Fitting a nanobody to a Death-on-curing protein

A binder at this site on the Death-on-curing protein from Pseudonocardiaceae faces a mixed chemical problem. The largely helical surface interleaves greasy and aromatic side chains with charged ones, so covering the former risks cutting the latter off from water.

Target sequence: MTQYLELDDLLYLISAALRQEPKSIVRDWGALESALHRPRSTVFGVDAYVTLDEKAASLLHALARNHPLLDGNKRLAWLAARMFYVYNDHDLRASDARTADTLVREVAEGKHDADRLAEVLRFWVVELQ

Starting nanobody sequence: QVQLQESGGGLEQPGGSLRLSCATSGVSVSNTMAGWYRQAPGKQRELVATFFRRRFTIYADFVEGRFTISRDNAKNTVYLQMNGLRPEDTAVYYCHAHRSNQEVRSSAIYWGQGTQVTVSS

Every structure and every verdict on binding here is computed, not measured. Numbering runs sequentially along each chain, not by an antibody scheme. Each round makes substitutions in the incumbent, the best binder so far.

Probably, His98Phe leaves the binder with tighter predicted binding. In CDR3, histidine lies against target Tyr12 and Ser15, whereas phenylalanine meets Asp8, Leu11 and Tyr12. A nonpolar ring plausibly suits this stretch of helix better. Binder Thr50 and Arg53 also gain hydrogen bonds, to target Tyr12 and the Tyr4 backbone respectively. This design becomes the incumbent.

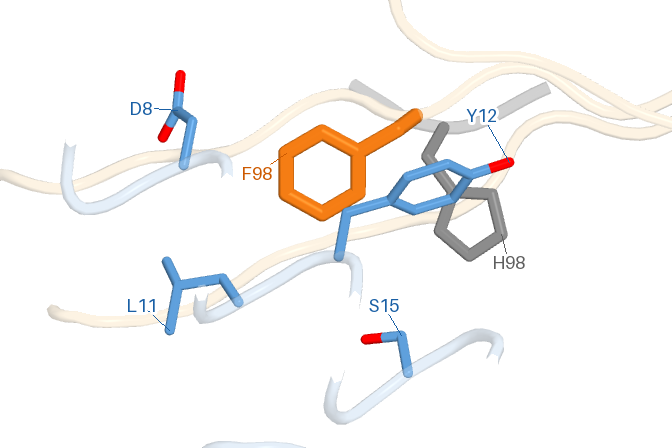
His98Phe, with the old side chain gray, the new one orange, and target Asp8, Leu11, Tyr12 and Ser15 blue. In every panel, a dashed line is a polar contact in that particular model; some don't hold up in repeat predictions, and the text doesn't count them.

Relative to the incumbent, Phe52Pro is predicted to bind far worse. The CDR2 phenylalanine rests on target Tyr12, Leu13 and Met83, while proline finds no lasting partner. Neighboring binder Arg53 loses contacts too, suggesting that proline both uncovers a hydrophobic patch and disturbs the loop. Phe52 stays.

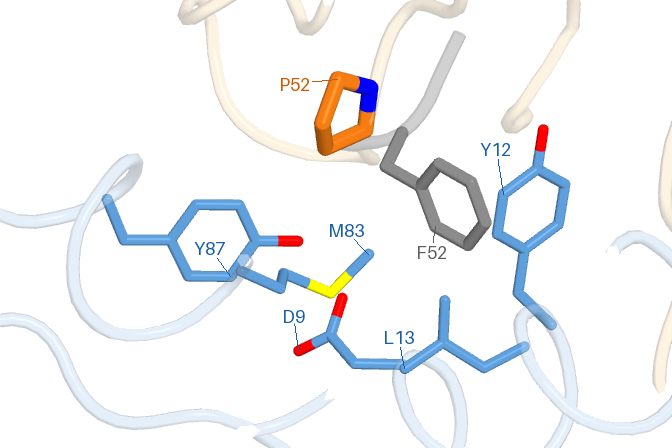
Phe52Pro beside target Tyr12, Leu13 and Met83.

Engineered into the incumbent, Phe56Leu + Arg105Asn loosens modelled binding. In CDR2, leucine keeps target Val86 and Tyr87 but no longer reaches Arg82 and Met83. In CDR3, asparagine touches target Trp29 as arginine does, but removes a positive charge. Either substitution could be responsible, and both are dropped.

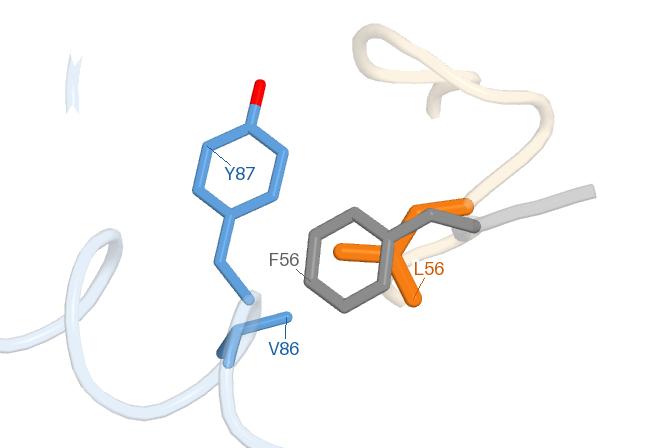
Phe56Leu near target Val86 and Tyr87, with the old binder overlaid on the new pose.

The Gly35Arg change seems to do nothing for predicted affinity. This CDR1 glycine only grazes target Tyr12; arginine leans on it and hydrogen-bonds to Ser15. However, the binder shifts, and its Thr50 and Arg45 lose hydrogen bonds to the target. Gains and losses may cancel, and the incumbent stands.

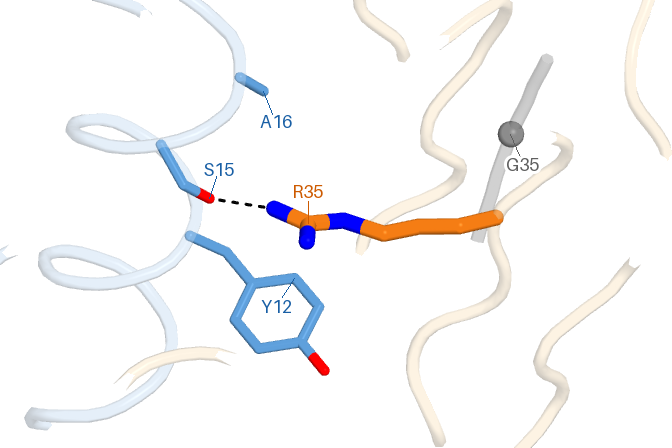
Gly35Arg with target Tyr12, Ser15 and Ala16.

Phe56Tyr is expected to leave the binder holding about as tightly. The ring stays on target Val86 and Tyr87 and gains a hydrogen bond to the Tyr87 backbone, but gives up Arg82 and Met83. The trade looks even, and this round leaves the incumbent unchanged.

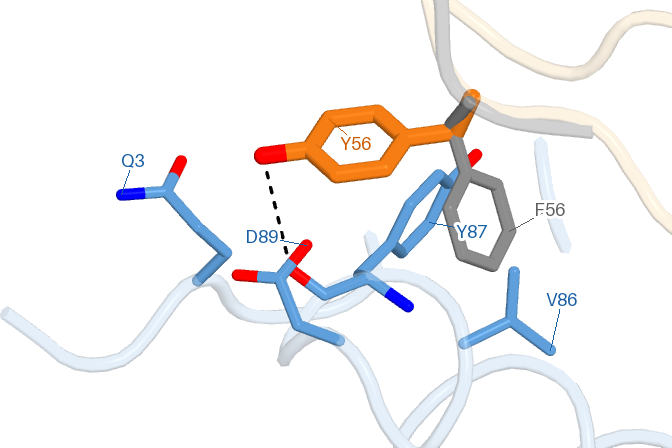
Phe56Tyr near target Val86, Tyr87 and Asp89, with the old binder overlaid on the new pose.

Compared with the incumbent, Phe52Arg is predicted to bind about the same. Arginine loses target Leu13, keeps Tyr12 and Met83, and forms a salt bridge with Asp9. Its long side chain and new charge pairing may compensate for the ring in a way proline cannot. Phe52 is retained.

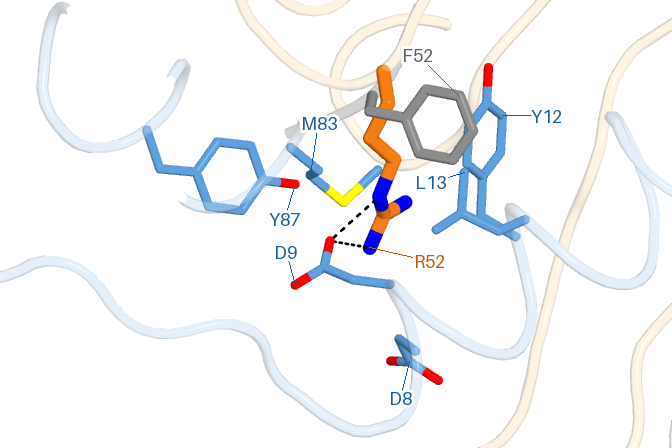
Phe52Arg among target Asp9, Tyr12, Leu13 and Met83.

Built into the incumbent, Phe52Trp + Arg53Asn greatly weakens computed binding. Tryptophan keeps target Tyr12 and Met83, exchanging Leu13 for Tyr87. Binder Arg53 has salt bridges with target Glu6 and Asp9 and a hydrogen bond to the Tyr4 backbone, whereas asparagine bonds only to Tyr87. Lost charge pairing is a likely cause, though tryptophan's bulk may contribute. Neither is kept.

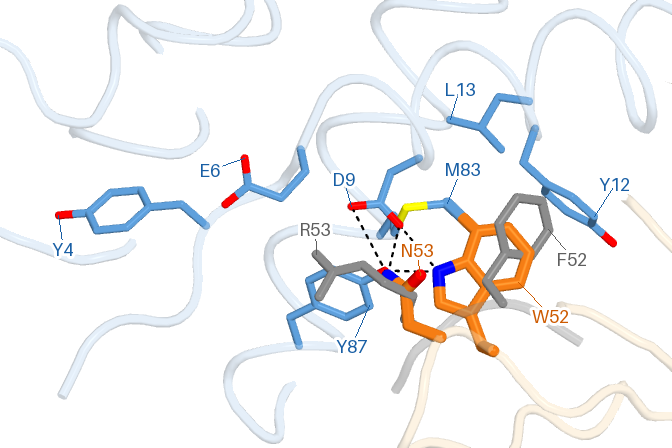
Phe52Trp + Arg53Asn with target Glu6, Asp9, Tyr12, Met83 and Tyr87.

The Arg54Glu change seems to hurt predicted binding and is discarded. The CDR2 arginine lies along target Gln3 and Tyr87, while glutamate makes no stable contact. A negative charge may also be unwelcome near the target's acidic residues.

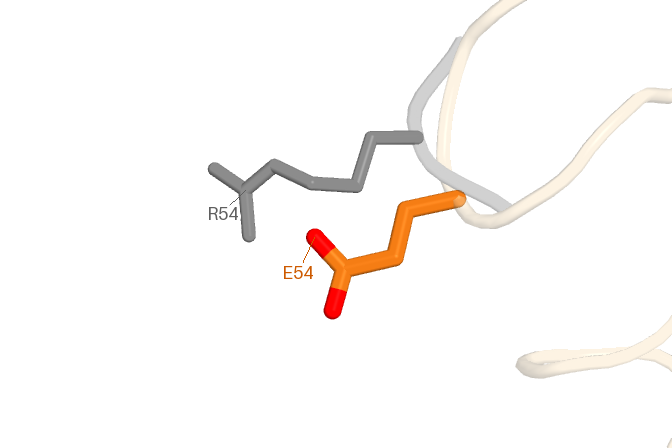
Arg54Glu, with the old binder overlaid on the new pose and no target residue close enough to draw.

Thr50Asp probably leaves the binder with a weaker modelled grip. Both side chains hydrogen-bond from CDR2 to target Tyr12, so that contact does not explain the result. Partly burying a carboxylate may be costly, and the backbone bond from binder Arg45 to target Arg19 also disappears. Thr50 stays.

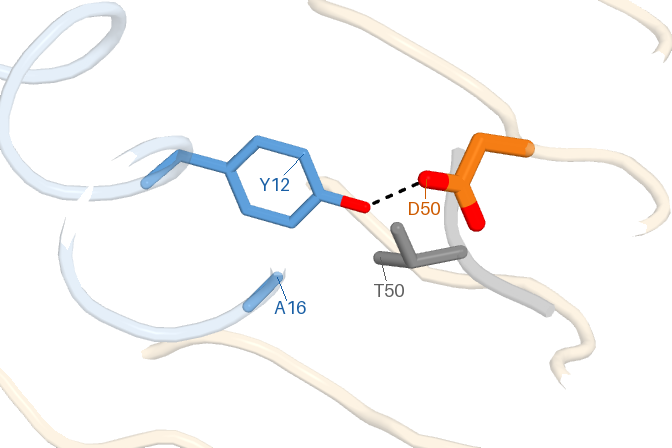
Thr50Asp beside target Tyr12 and Ala16.

Relative to the incumbent, Arg54His + Gln102Asn is expected to bind about equally well. Histidine lets go of target Gln3 and Tyr87, while asparagine in CDR3 preserves glutamine's contact with target Leu7 and hydrogen bond to Asp8. This hints that glutamate's penalty at binder position 54 owes more to charge than to lost contacts. The pair is not adopted.

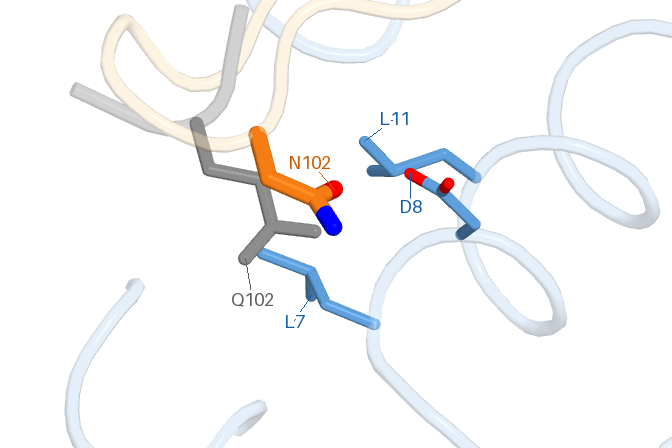
Gln102Asn with target Leu7, Asp8 and Leu11.

Introduced into the incumbent, Gln102Val tightens predicted binding. Valine gives up the hydrogen bond to target Asp8 and nestles against both Leu7 and Asp8. Elsewhere, binder Arg53 gains a salt bridge with target Asp8, and binder Tyr37 meets target Ala16. Compact nonpolar contact may be worth more here than a bond that water can also supply. Val102 is carried forward.

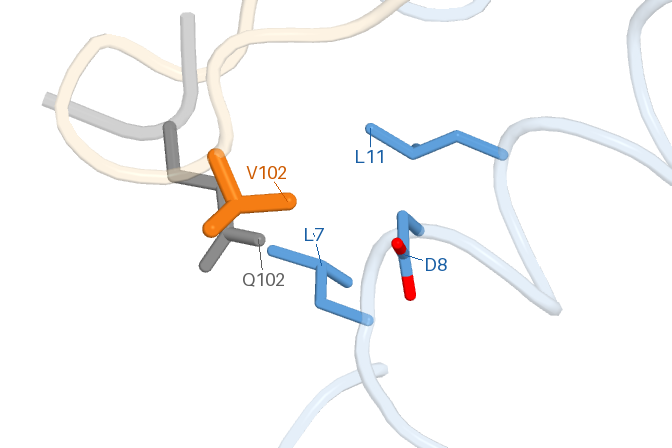
Gln102Val with target Leu7, Asp8 and Leu11.

The Arg53Phe change appears to harm computed affinity. Arginine pairs with target Asp8 and Asp9, bonds to the Tyr4 backbone, and touches Glu6 and Tyr87. Phenylalanine merely rests against Asp8. This single substitution supports the idea that the acidic patch prefers a positive hydrogen-bond donor, and Arg53 remains.

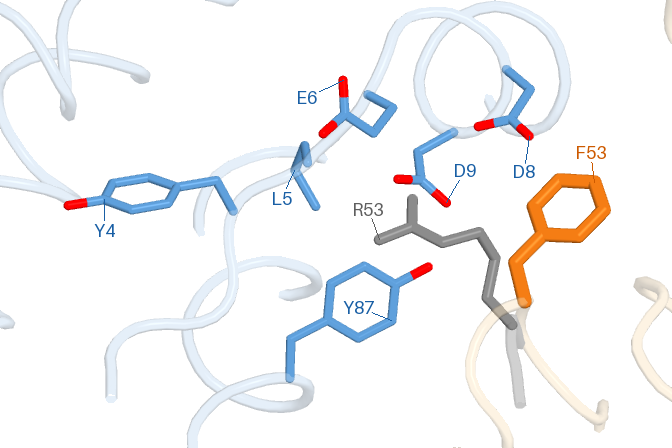
Arg53Phe among target Tyr4, Glu6, Asp8, Asp9 and Tyr87.

Ile109Val is predicted to leave the binder holding less tightly. The CDR3 isoleucine covers target Ser15 and Ala16, but valine, one carbon smaller, only brushes Ser15. The extra reach apparently matters, so isoleucine is kept.

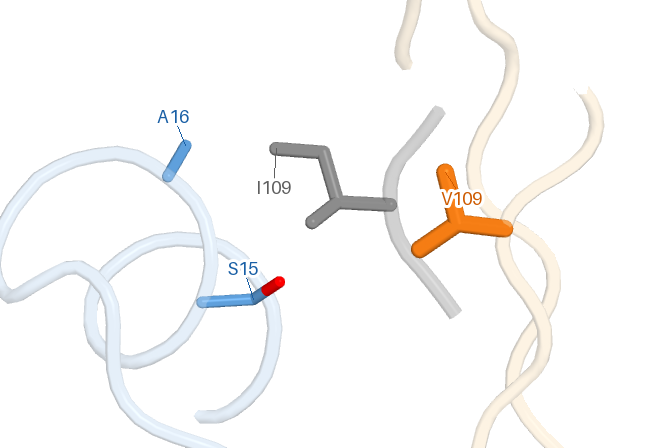
Ile109Val beside target Ser15 and Ala16.

Against the incumbent, Phe56Tyr + Ile58Met is predicted to bind better. Tyrosine keeps target Val86 and Tyr87 and again adds a bond to the Tyr87 backbone. Nearby in CDR2, isoleucine touches target Arg82 and Val86, and methionine only Arg82. Tyrosine alone is neutral in an earlier incumbent, so the gain could reflect methionine, the combination or the changed background. Both substitutions are adopted.

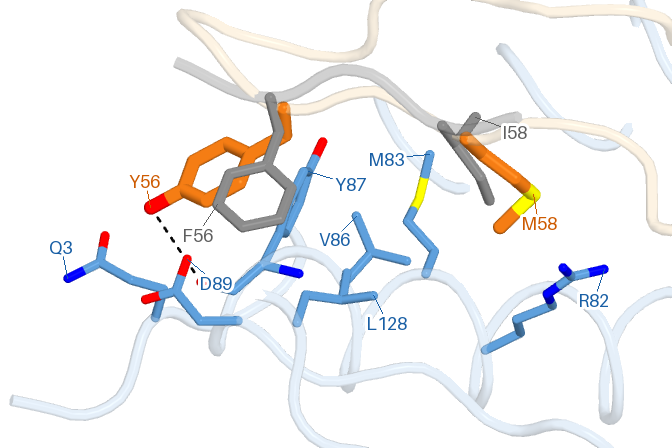
Phe56Tyr + Ile58Met with target Arg82, Met83, Val86 and Tyr87.

Placed in the incumbent, Phe98Leu loosens modelled binding. Phenylalanine spans target Leu11, Tyr12 and Ser15, while leucine reaches only Tyr12. Taken with the starting histidine, this suggests that the position needs a broad ring as well as nonpolar character. Phe98 stays.

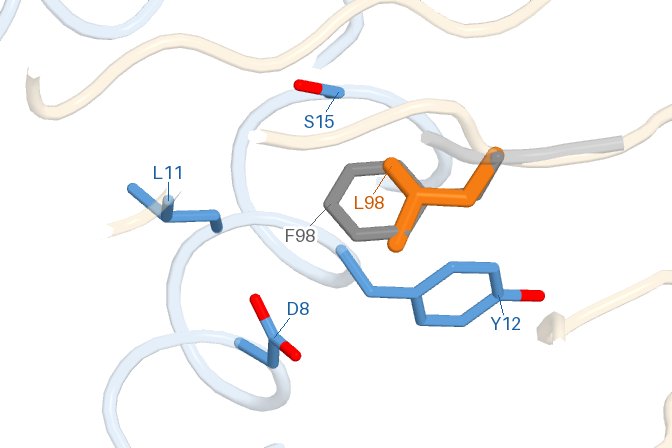
Phe98Leu with target Asp8, Leu11, Tyr12 and Ser15.

The Arg55Lys change seems to make no difference to predicted binding. The CDR2 arginine forms a salt bridge with target Asp89, whereas lysine keeps the charge without a settled partner. That particular bridge probably contributes little, and the incumbent is unchanged.

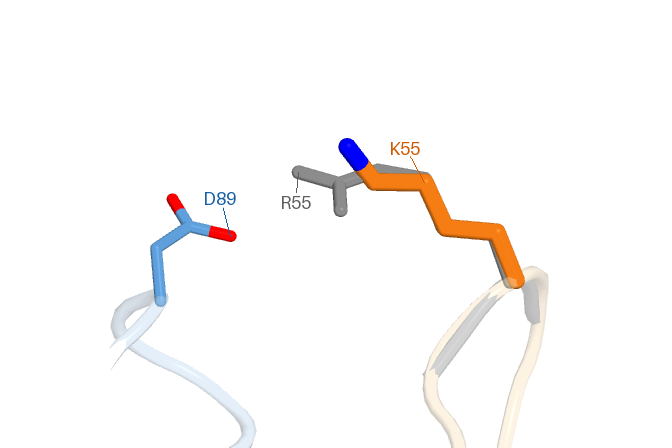
Arg55Lys near target Asp89.

The best design overall carries Phe56Tyr + Ile58Met + His98Phe + Gln102Val. It is predicted to bind far better than the starting nanobody, and its interface is modelled with confidence.

Final sequence: QVQLQESGGGLEQPGGSLRLSCATSGVSVSNTMAGWYRQAPGKQRELVATFFRRRYTMYADFVEGRFTISRDNAKNTVYLQMNGLRPEDTAVYYCHAFRSNVEVRSSAIYWGQGTQVTVSS

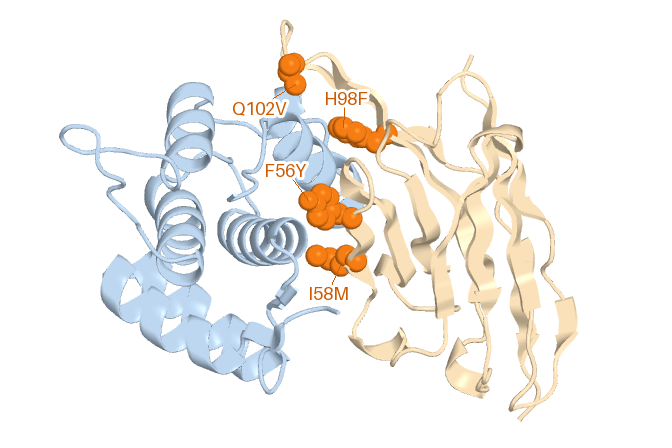
The final complex, with the target pale blue, the binder pale orange and the substituted side chains as orange spheres.

The predictions favor a binder that surrounds target Tyr12, using phenylalanine at 98, neutral threonine at 50, and a side chain at 52 that also reaches target Met83, whether phenylalanine or arginine. They favor binder Arg53 against the acidic patch around target Asp9, compact Val102 beside target Leu7, and Ile109 across target Ser15 and Ala16. Binder Tyr56 and Met58 together suit the target helix running from Arg82 to Tyr87. The binder substitutions to avoid are proline at 52, acids at 50 or 54, uncharged replacements at 53, and smaller side chains at 98 or 109.